Designing a nanobody against a Nudix hydrolase domain-containing protein

Target, a Nudix hydrolase domain-containing protein: MSKDIIFKTEEYVFSYRVAGLLVQNGKVLLQRPVGDTGYAIPGGHVALGETNEETLIREFKEEIDVDIKVDKLRWVGEIFFPWGDKPCHQICLFYDVSLTGDINIPLEGTFFGTEQLEGESFKLEFSWVDIKEIETIELYPIEAKQYLYEGLNEVKHFVYKEK

Starting nanobody, numbered sequentially rather than by an antibody scheme: DVQLVESGGGLVNPGGSLRLSCAASGRTFSIIRTGWFRQAPGKEREFVVAIYNNDSTNDAVSLEGRFTISRDNAKNTVYLQINSLRPEDTAVYYCASNDYSPVPFFFDADAWRYWGQGTLVTVSS

Here is the predicted structure of the unmutated complex.
């Protein structure tokens, strides 16, 4: 059993995640819990003993049954937000990813996948969002909106603090 | 702040049904989702079901659809309908809500900000 790198202390929650930037025809794939207003970039917690690439490949297969190739590292985020009554200190690495093999998902619009945690399955909504329209949606971390537009070669580092 | 008050718990026979209520007061316009958790004796709180502002719902698959959540916006009240009750459903049932986004870990009780006091459901054997 893989164990996610998430540690809850008396004062903080520490979280280590990876996310995949999957872009097709000028649209980026985003996710949210069904009914939620805020979107996030698909990914998951890195499991103890997995590399970031191994985690990303596993998460995309588990959530939407696709095979991916993990390409270039794009962003490193220090992300701070509430987790109940404690602050969460999150490290998240964002990679370009691309689809490989047979494609079993729609390449536009909205579709559903699952998140699997501790023996439970939960539905997630996936949407292809036009990058030109990214400013019209609620996406976290907020820096993602600007960075999705940029095609820079260097890795971006950012600090996001909610509030 | 937001205050949540559960009601409707009690003793029921196996196979029966029960409807729990969660009345919200305070800054209720800021709530983005409301959910139900439960805690059986000696166990951790576990996610049951949630409802979002657009009335979409998300429930734990292992509960086999026996738990249905609904909302009455006029009363600022969320309901949990529990059907086909079993002895293992005996627990304190808690209403919880959040007023911030994103909340990526909706199944994790520690990630929810506002909580009611709980209402006890006992299923006789």
């Amino acid at each position: 059993m893989s164990k996610d790198i998430i540690f809850k202390t008396e004062e903080y929650v520490f979280s280590y995640r990876v996310a995949g930037l999957l872009v097709q025809n000028g649209k980026v794939l985003l996710q949210r819990p069904v009914g939620d207003t805020g979107y996030a970039i698909p990914g998951g917690h890195v499991a103890l003993g997995e590399t970031n690439e191994e985690t990303l490949i596993r998460e995309f297969k588990e959530e939407i049954d696709v095979d991916i190739k993990v390409d270039k590292l794009r962003w490193v985020g220090e992300i701070f937000f509430p987790w109940g009554d404690k602050p969460c200190h999150q490290i998240c690495l964002f990679y370009d990813v691309s689809l490989t093999g047979d494609i079993n998902i729609p390449l536009e619009g909205t579709f559903f996948g699952t998140e699997q945690l501790e023996g439970e399955s939960f539905k997630l909504e996936f949407s292809w969002v036009d990058i030109k329209e990214i400013e019209t949606i609620e996406l976290y971390p907020i820096e993602a909106k600007q960075y999705l537009y940029e095609g820079l070669n260097e890795v971006k580092h950012f600090v996001y603090k909610e509030k | 702040d937001v205050q949540l008050v559960e009601s409707g718990g009690g003793l029921v026979n196996p196979g029966g049904s029960l409807r729990l209520s969660c009345a919200a007061s305070g800054r209720t316009f800021s709530i983005i989702r409301t959910g139900w958790f439960r805690q059986a004796p000696g166990k951790e709180r576990e996610f049951v079901v949630a409802i979002y502002n657009n009335d979409s719902t998300n429930d734990a698959v292992s509960l086999e659809g026996r738990f249905t959540i609904s909302r009455d916006n006029a009363k600022n009240t969320v309901y949990l309908q529990i059907n086909s009750l079993r002895p293992e459903d005996t627990a304190v049932y808690y209403c919880a809500s959040n007023d911030y986004s994103p909340v990526p870990f909706f199944f994790d009780a520690d990630a929810w900000r506002y909580w009611g006091q709980g209402t006890l459901v006992t299923v006789s054997s």

All structures and binding effects described here, however plausible, are computed predictions rather than measurements.

1. Q: In the binder's CDR3, Y100 touches target P82 and G84, P102 meets target Y140, and F106 lies against target P33 and F122. Are Y100T, P102K and F106V likely to reinforce the interaction? A: No, predicted binding is about the same, and the starting design remains the template. T100 loses its contacts and V106 keeps only target P33, while K102 adds a salt bridge to target E162. Gains and losses may cancel.

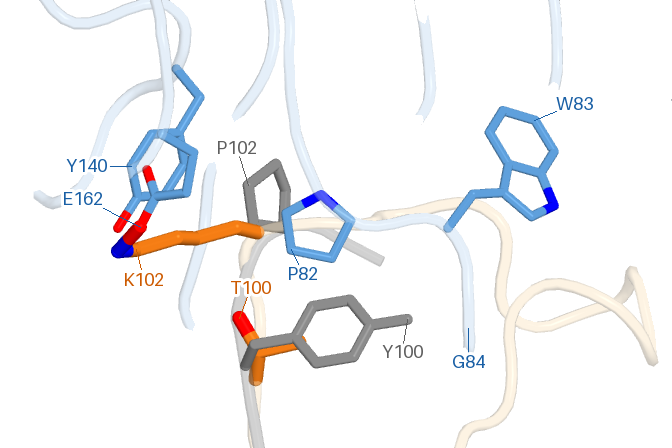
P102K and Y100T near target P82, G84, Y140 and E162, with old side chains gray, new ones orange and target residues blue. Throughout, dashed lines are the polar contacts of just the one model drawn; the discussion ignores those that don't recur across predictions.

2. Q: Binder S56, in CDR2, rests against target G35. Does S56G leave binding intact? A: Yes, and predicted binding improves, making this the template. G56 only grazes G35, but binder N54 gains contacts with target G35 and T37, and binder D59 forms a salt bridge with target K123. Glycine's flexibility may let CDR2 settle against the target.

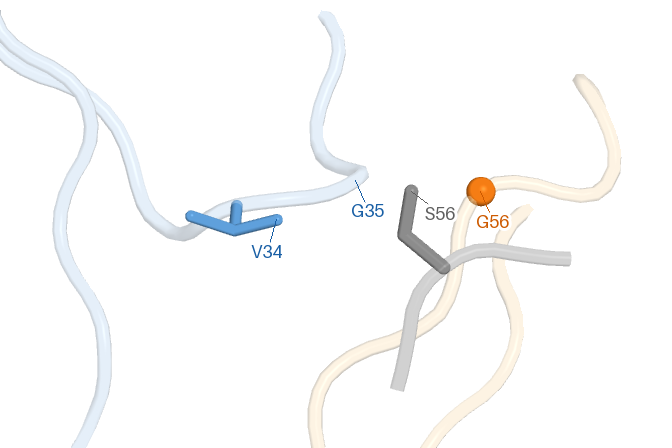
S56G beside target V34 and G35.

3. Q: Binder D59 pairs with target K123, and binder F106 touches target P33 and F122. Do D59Y and F106W make a weaker binder? A: No, predicted binding is essentially unchanged, and the template stays. W106 spreads across target Q31, R32, P33, A40 and L124, perhaps offsetting the lost salt bridge.

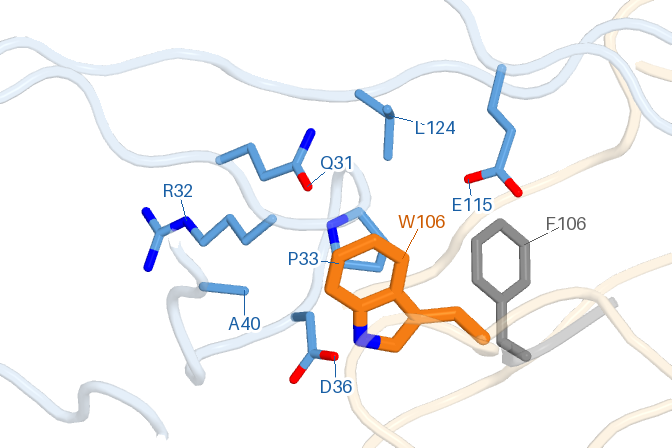
F106W near target Q31, R32, P33, A40 and L124.

4. Q: Binder Y52, in CDR2, lies against target G35 and D36, while CDR3's D110 pairs with target K8. Is the Y52D, D110M variant worth synthesizing for tighter binding? A: No, it is predicted to bind far worse and is dropped. The model cannot place it reliably, so its contacts are unknown. Plausibly, D52 repels target D36, and methionine cannot replace the salt bridge.

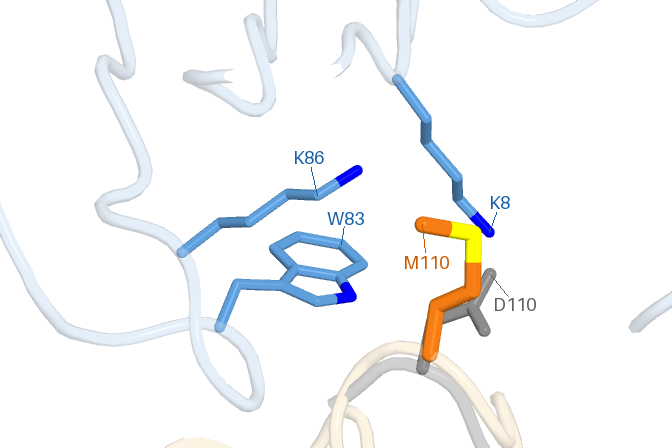
D110M with target K8, W83 and K86.

5. Q: In CDR3, F106 touches target P33 and F122, F107 touches target E115, L117 and F122, and A111 meets target W83 and G84. Up, down or flat: how do F106L, F107L and A111D affect binding? A: Sharply down in the prediction, so the template stays. D111 gains a salt bridge to target K8, but the binder shifts, its L106 loses steady contact and its F105 leaves target R17 and H45. Shrinking both rings, or adding an acid near binder D108 and D110, may unsettle the loop.

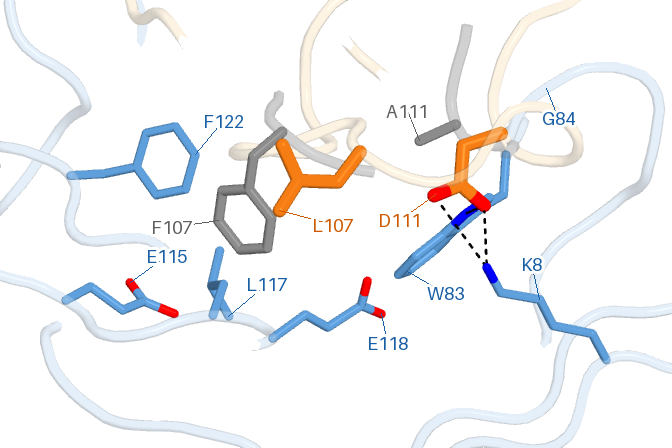
F107L and A111D near target K8, W83, L117 and F122.

6. Q: Binder P102 touches target Y140, and binder F105 sits among target R17, H45, F81 and W83. Are P102N and F105Y likely to reinforce the interaction? A: No, it is predicted to stay much as it is, and neither swap is kept. N102 touches target F81, Y140 and E162, and Y105 hydrogen-bonds to target R17 and H45. The new bonds may only repay the cost of shedding water.

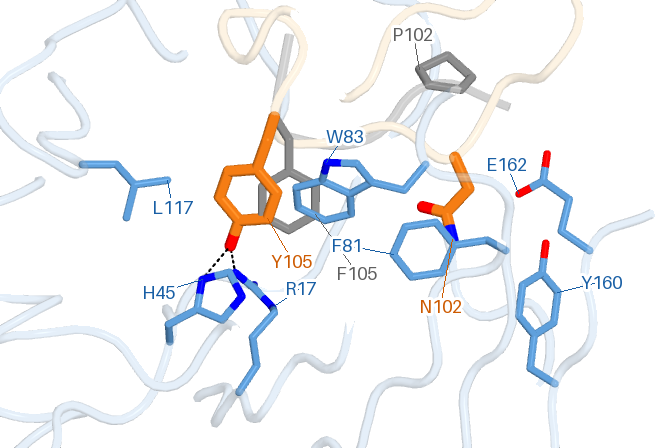
F105Y and P102N near target R17, H45, F81, W83 and E162.

7. Q: Binder Y52 covers target G35 and D36, binder D59 pairs with target K123, and binder A111 meets target W83 and G84. Do Y52H, D59Y and A111L leave binding intact? A: No, predicted binding is severely impaired, and the template stays. H52 bonds to target V34's backbone but leaves D36, Y59 loses the salt bridge, and L111 keeps alanine's contacts. The CDR2 swaps seem the likelier cause, though neither is isolated.

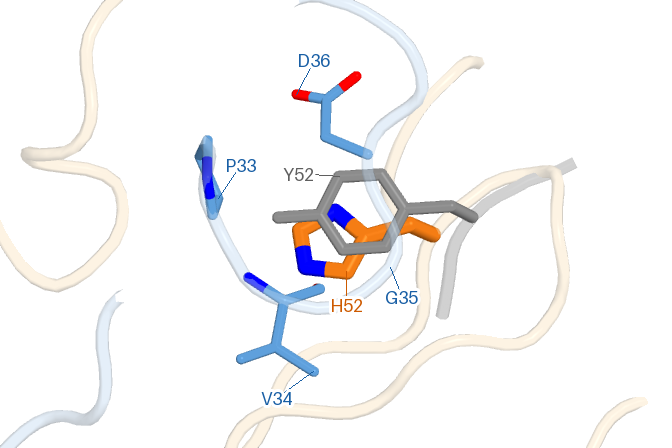
Y52H beside target V34, G35 and D36.

8. Q: Binder Y52 touches target G35 and D36, the backbone of binder S101 bonds to target E162, and binder D110 pairs with target K8. Do Y52A, S101N and D110Y weaken the binder? A: Yes, it is predicted to be weaker and is set aside. A52 scarcely reaches its partners, N101 meets target Y140, and Y110 trades the salt bridge for contacts including target V13, W83 and K86. These apparently cannot replace the lost ring and charge pair.

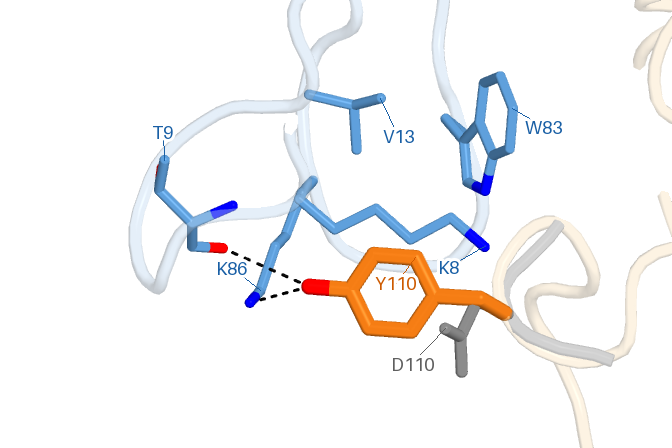
D110Y among target K8, T9, V13, W83 and K86.

9. Q: In CDR2, Y52 rests on target G35 and D36, G56 grazes target G35, and T57 brushes target V34 and G35. Is the Y52R, G56Q, T57V variant worth making for tighter binding? A: No, it is expected to bind worse, so the template stays. R52 forms a salt bridge with target D36 and Q56 touches target G35, but V57 has no lasting contact and binder N54 and N58 lose some of theirs. The longer side chains may disturb CDR2's fit.

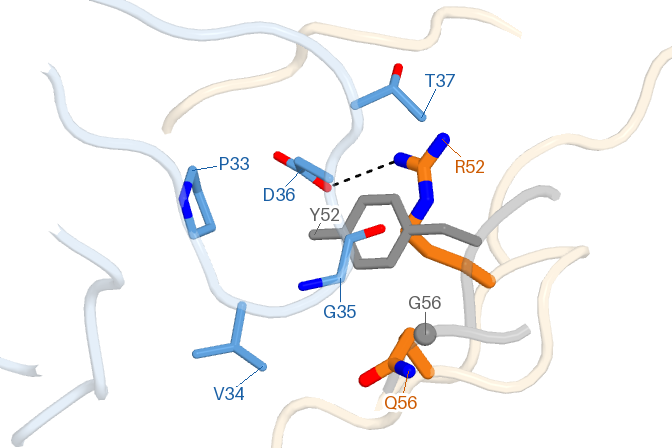
Y52R and G56Q along target V34, G35, D36 and T37.

10. Q: Binder Y100 touches target P82 and G84, and binder F107 touches target E115, L117 and F122. Do Y100M and F107L send binding up, down or flat? A: Flat, by prediction, and neither is kept. M100 retains target P82, and L107 retains target L117 and F122, suggesting that other hydrophobic side chains can serve here.

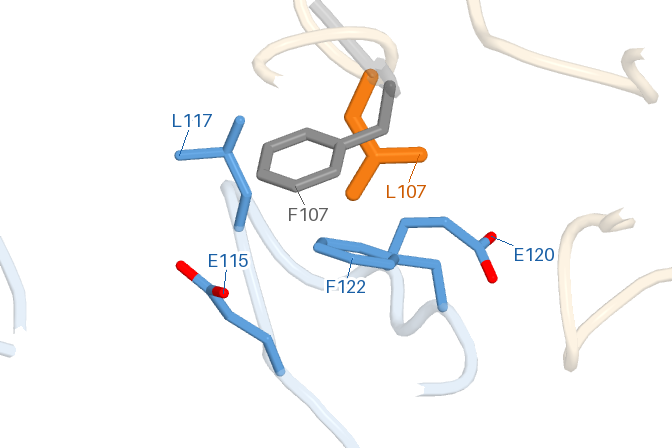
F107L near target E115, L117 and F122.

11. Q: In CDR3, S101 bonds through its backbone to target E162, V103 has no lasting partner, and P104 brushes target E115. Are S101H, V103Y and P104S likely to reinforce the interaction? A: No, modelled binding stays about level, and the template stands. H101 hydrogen-bonds to target D36 and T37, Y103 meets target A40 and Y140, and S104 finds no steady partner. Binder F105 loses target R17, which may offset the gains.

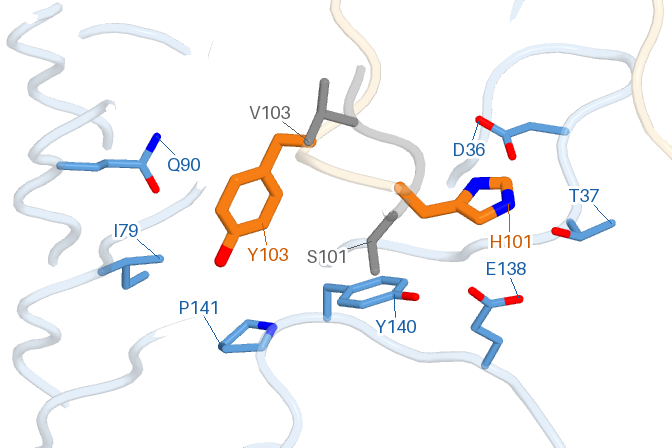
S101H and V103Y near target D36, T37 and Y140.

12. Q: Binder F105 sits among target R17, H45, F81 and W83, and binder A111 meets target W83 and G84. Do F105I and A111R leave binding intact? A: Yes, predicted binding is essentially untouched, and the template stays. R111 keeps alanine's contacts, while I105 only skims target Q31, P33 and E115. Binder P104, F107 and D110 gain contacts, but Y100 and F106 lose some, so the contacts do not readily explain this tolerance.

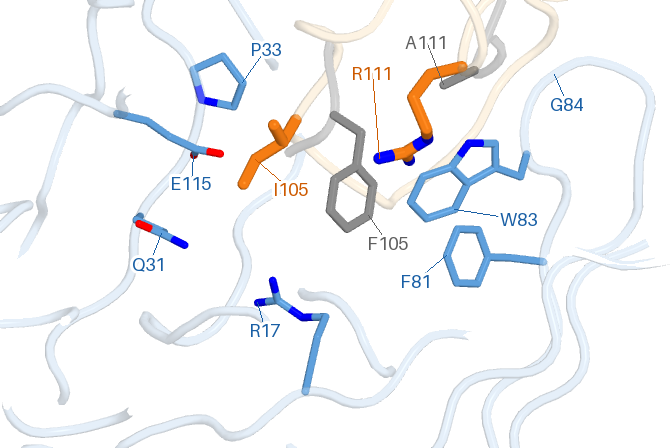
F105I and A111R with target R17, F81, W83 and G84.

13. Q: Binder Y52 lies on target G35 and D36, and binder F106 on target P33 and F122. Do Y52F and F106L make a weaker binder? A: No, a stronger one is predicted, and it becomes the template. F52 keeps both partners, L106 keeps target P33, and binder R33 gains a salt bridge to target D36. The hydroxyl at 52 seems dispensable, but the source of the gain is unclear, since that bridge also appears in poorer variants.

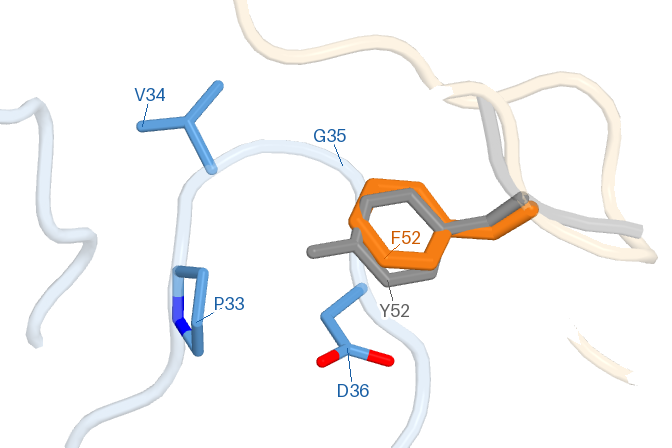
Y52F beside target G35 and D36.

14. Q: Binder N58, in CDR2, hydrogen-bonds to the backbones of target V34 and K123. Is N58S worth synthesizing for tighter binding? A: No, it is predicted to bind worse, so N58 stays. S58 only grazes V34, and binder D59 and V61 lose their hold on target K123. Serine is probably too short to bridge the two target segments.

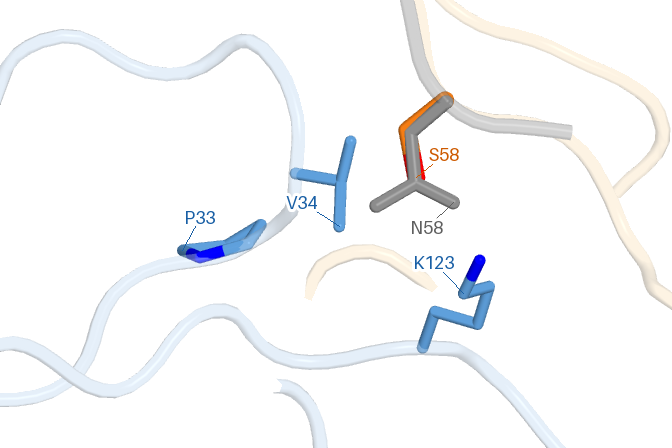
N58S near target P33, V34 and K123.

15. Q: In CDR3, S101 now touches target Y140, P104 has no steady partner, and L106 rests on target P33. Up, down or flat: how do S101R, P104M and L106I affect binding? A: Up, by prediction, and this becomes the template. R101 keeps Y140 and adds a salt bridge to target E138 and a backbone bond to target E162. M104 lies across target Q31, R32, P33 and A40, while I106 keeps P33. Charge pairing and added packing may both contribute.

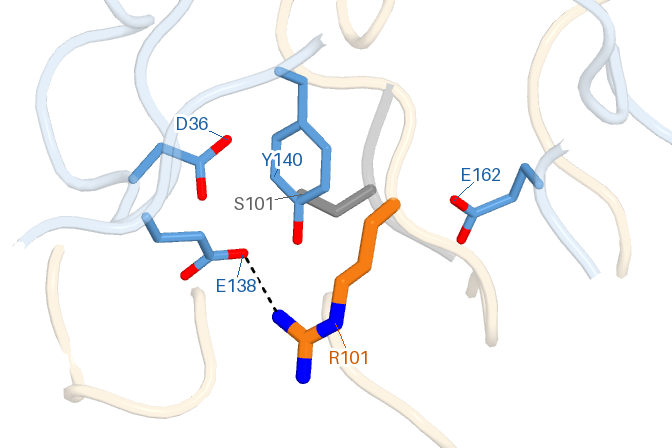
S101R near target E138, Y140 and E162.

16. Q: Binder A111 rests against target W83. Is A111L likely to reinforce the interaction? A: No, predicted binding is about the same, so alanine stays. L111 keeps W83 and gains a backbone bond to target G84, while binder Y100, R101 and R113 lose contacts. Extra bulk seems to offer little here, which also points toward CDR2 as the trouble in variant 7.

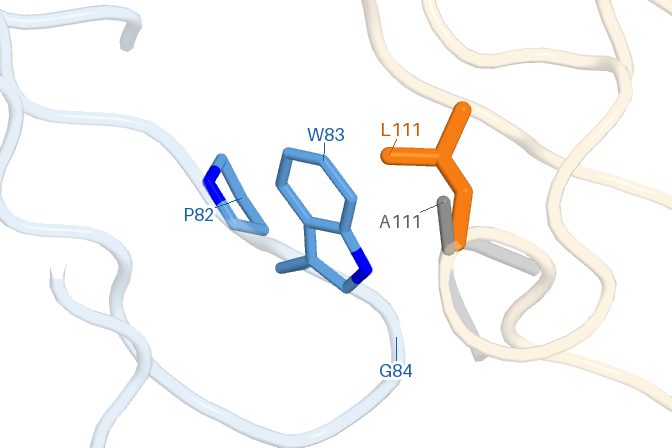
A111L beside target P82, W83 and G84.

The best design is variant 15, which carries Y52F, S56G, S101R, P104M and F106I and is predicted to bind far better than the start, with a confidently modelled interface: DVQLVESGGGLVNPGGSLRLSCAASGRTFSIIRTGWFRQAPGKEREFVVAIFNNDGTNDAVSLEGRFTISRDNAKNTVYLQINSLRPEDTAVYYCASNDYRPVMFIFDADAWRYWGQGTLVTVSS

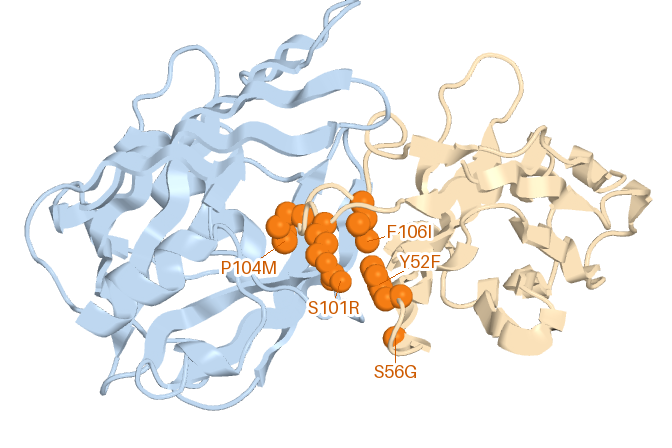
The final complex, with the target pale blue, the binder pale orange and side chains that differ from the start as orange spheres.

Against this target, the predictions favor a CDR2 that fits closely along the target loop from V34 to T37. That means phenylalanine or tyrosine at binder position 52, glycine at 56, and asparagine at 58 to reach the target's backbone, with binder D59 facing target K123. Of these, only the choices at 56 and 58 rest on single swaps.

In CDR3, they favor arginine at 101 near target E138, together with methionine at 104 and a hydrophobic residue at 106 around target P33. Binder D108 and D110 remain paired with target K8, and hydrophobic residues at 105 and 107 lie against target W83 and F122, respectively. Binder positions 100, 102, 105, 107 and 111 tolerate some variety.

The predictions disfavor shortening N58 and, as parts of combined swaps, small, charged or histidine side chains at 52, losing the acid at 110, and an acid at 111 alongside leucines at 106 and 107. Extra contacts alone often leave predicted binding flat, so a swap is best judged along with what its neighbors lose.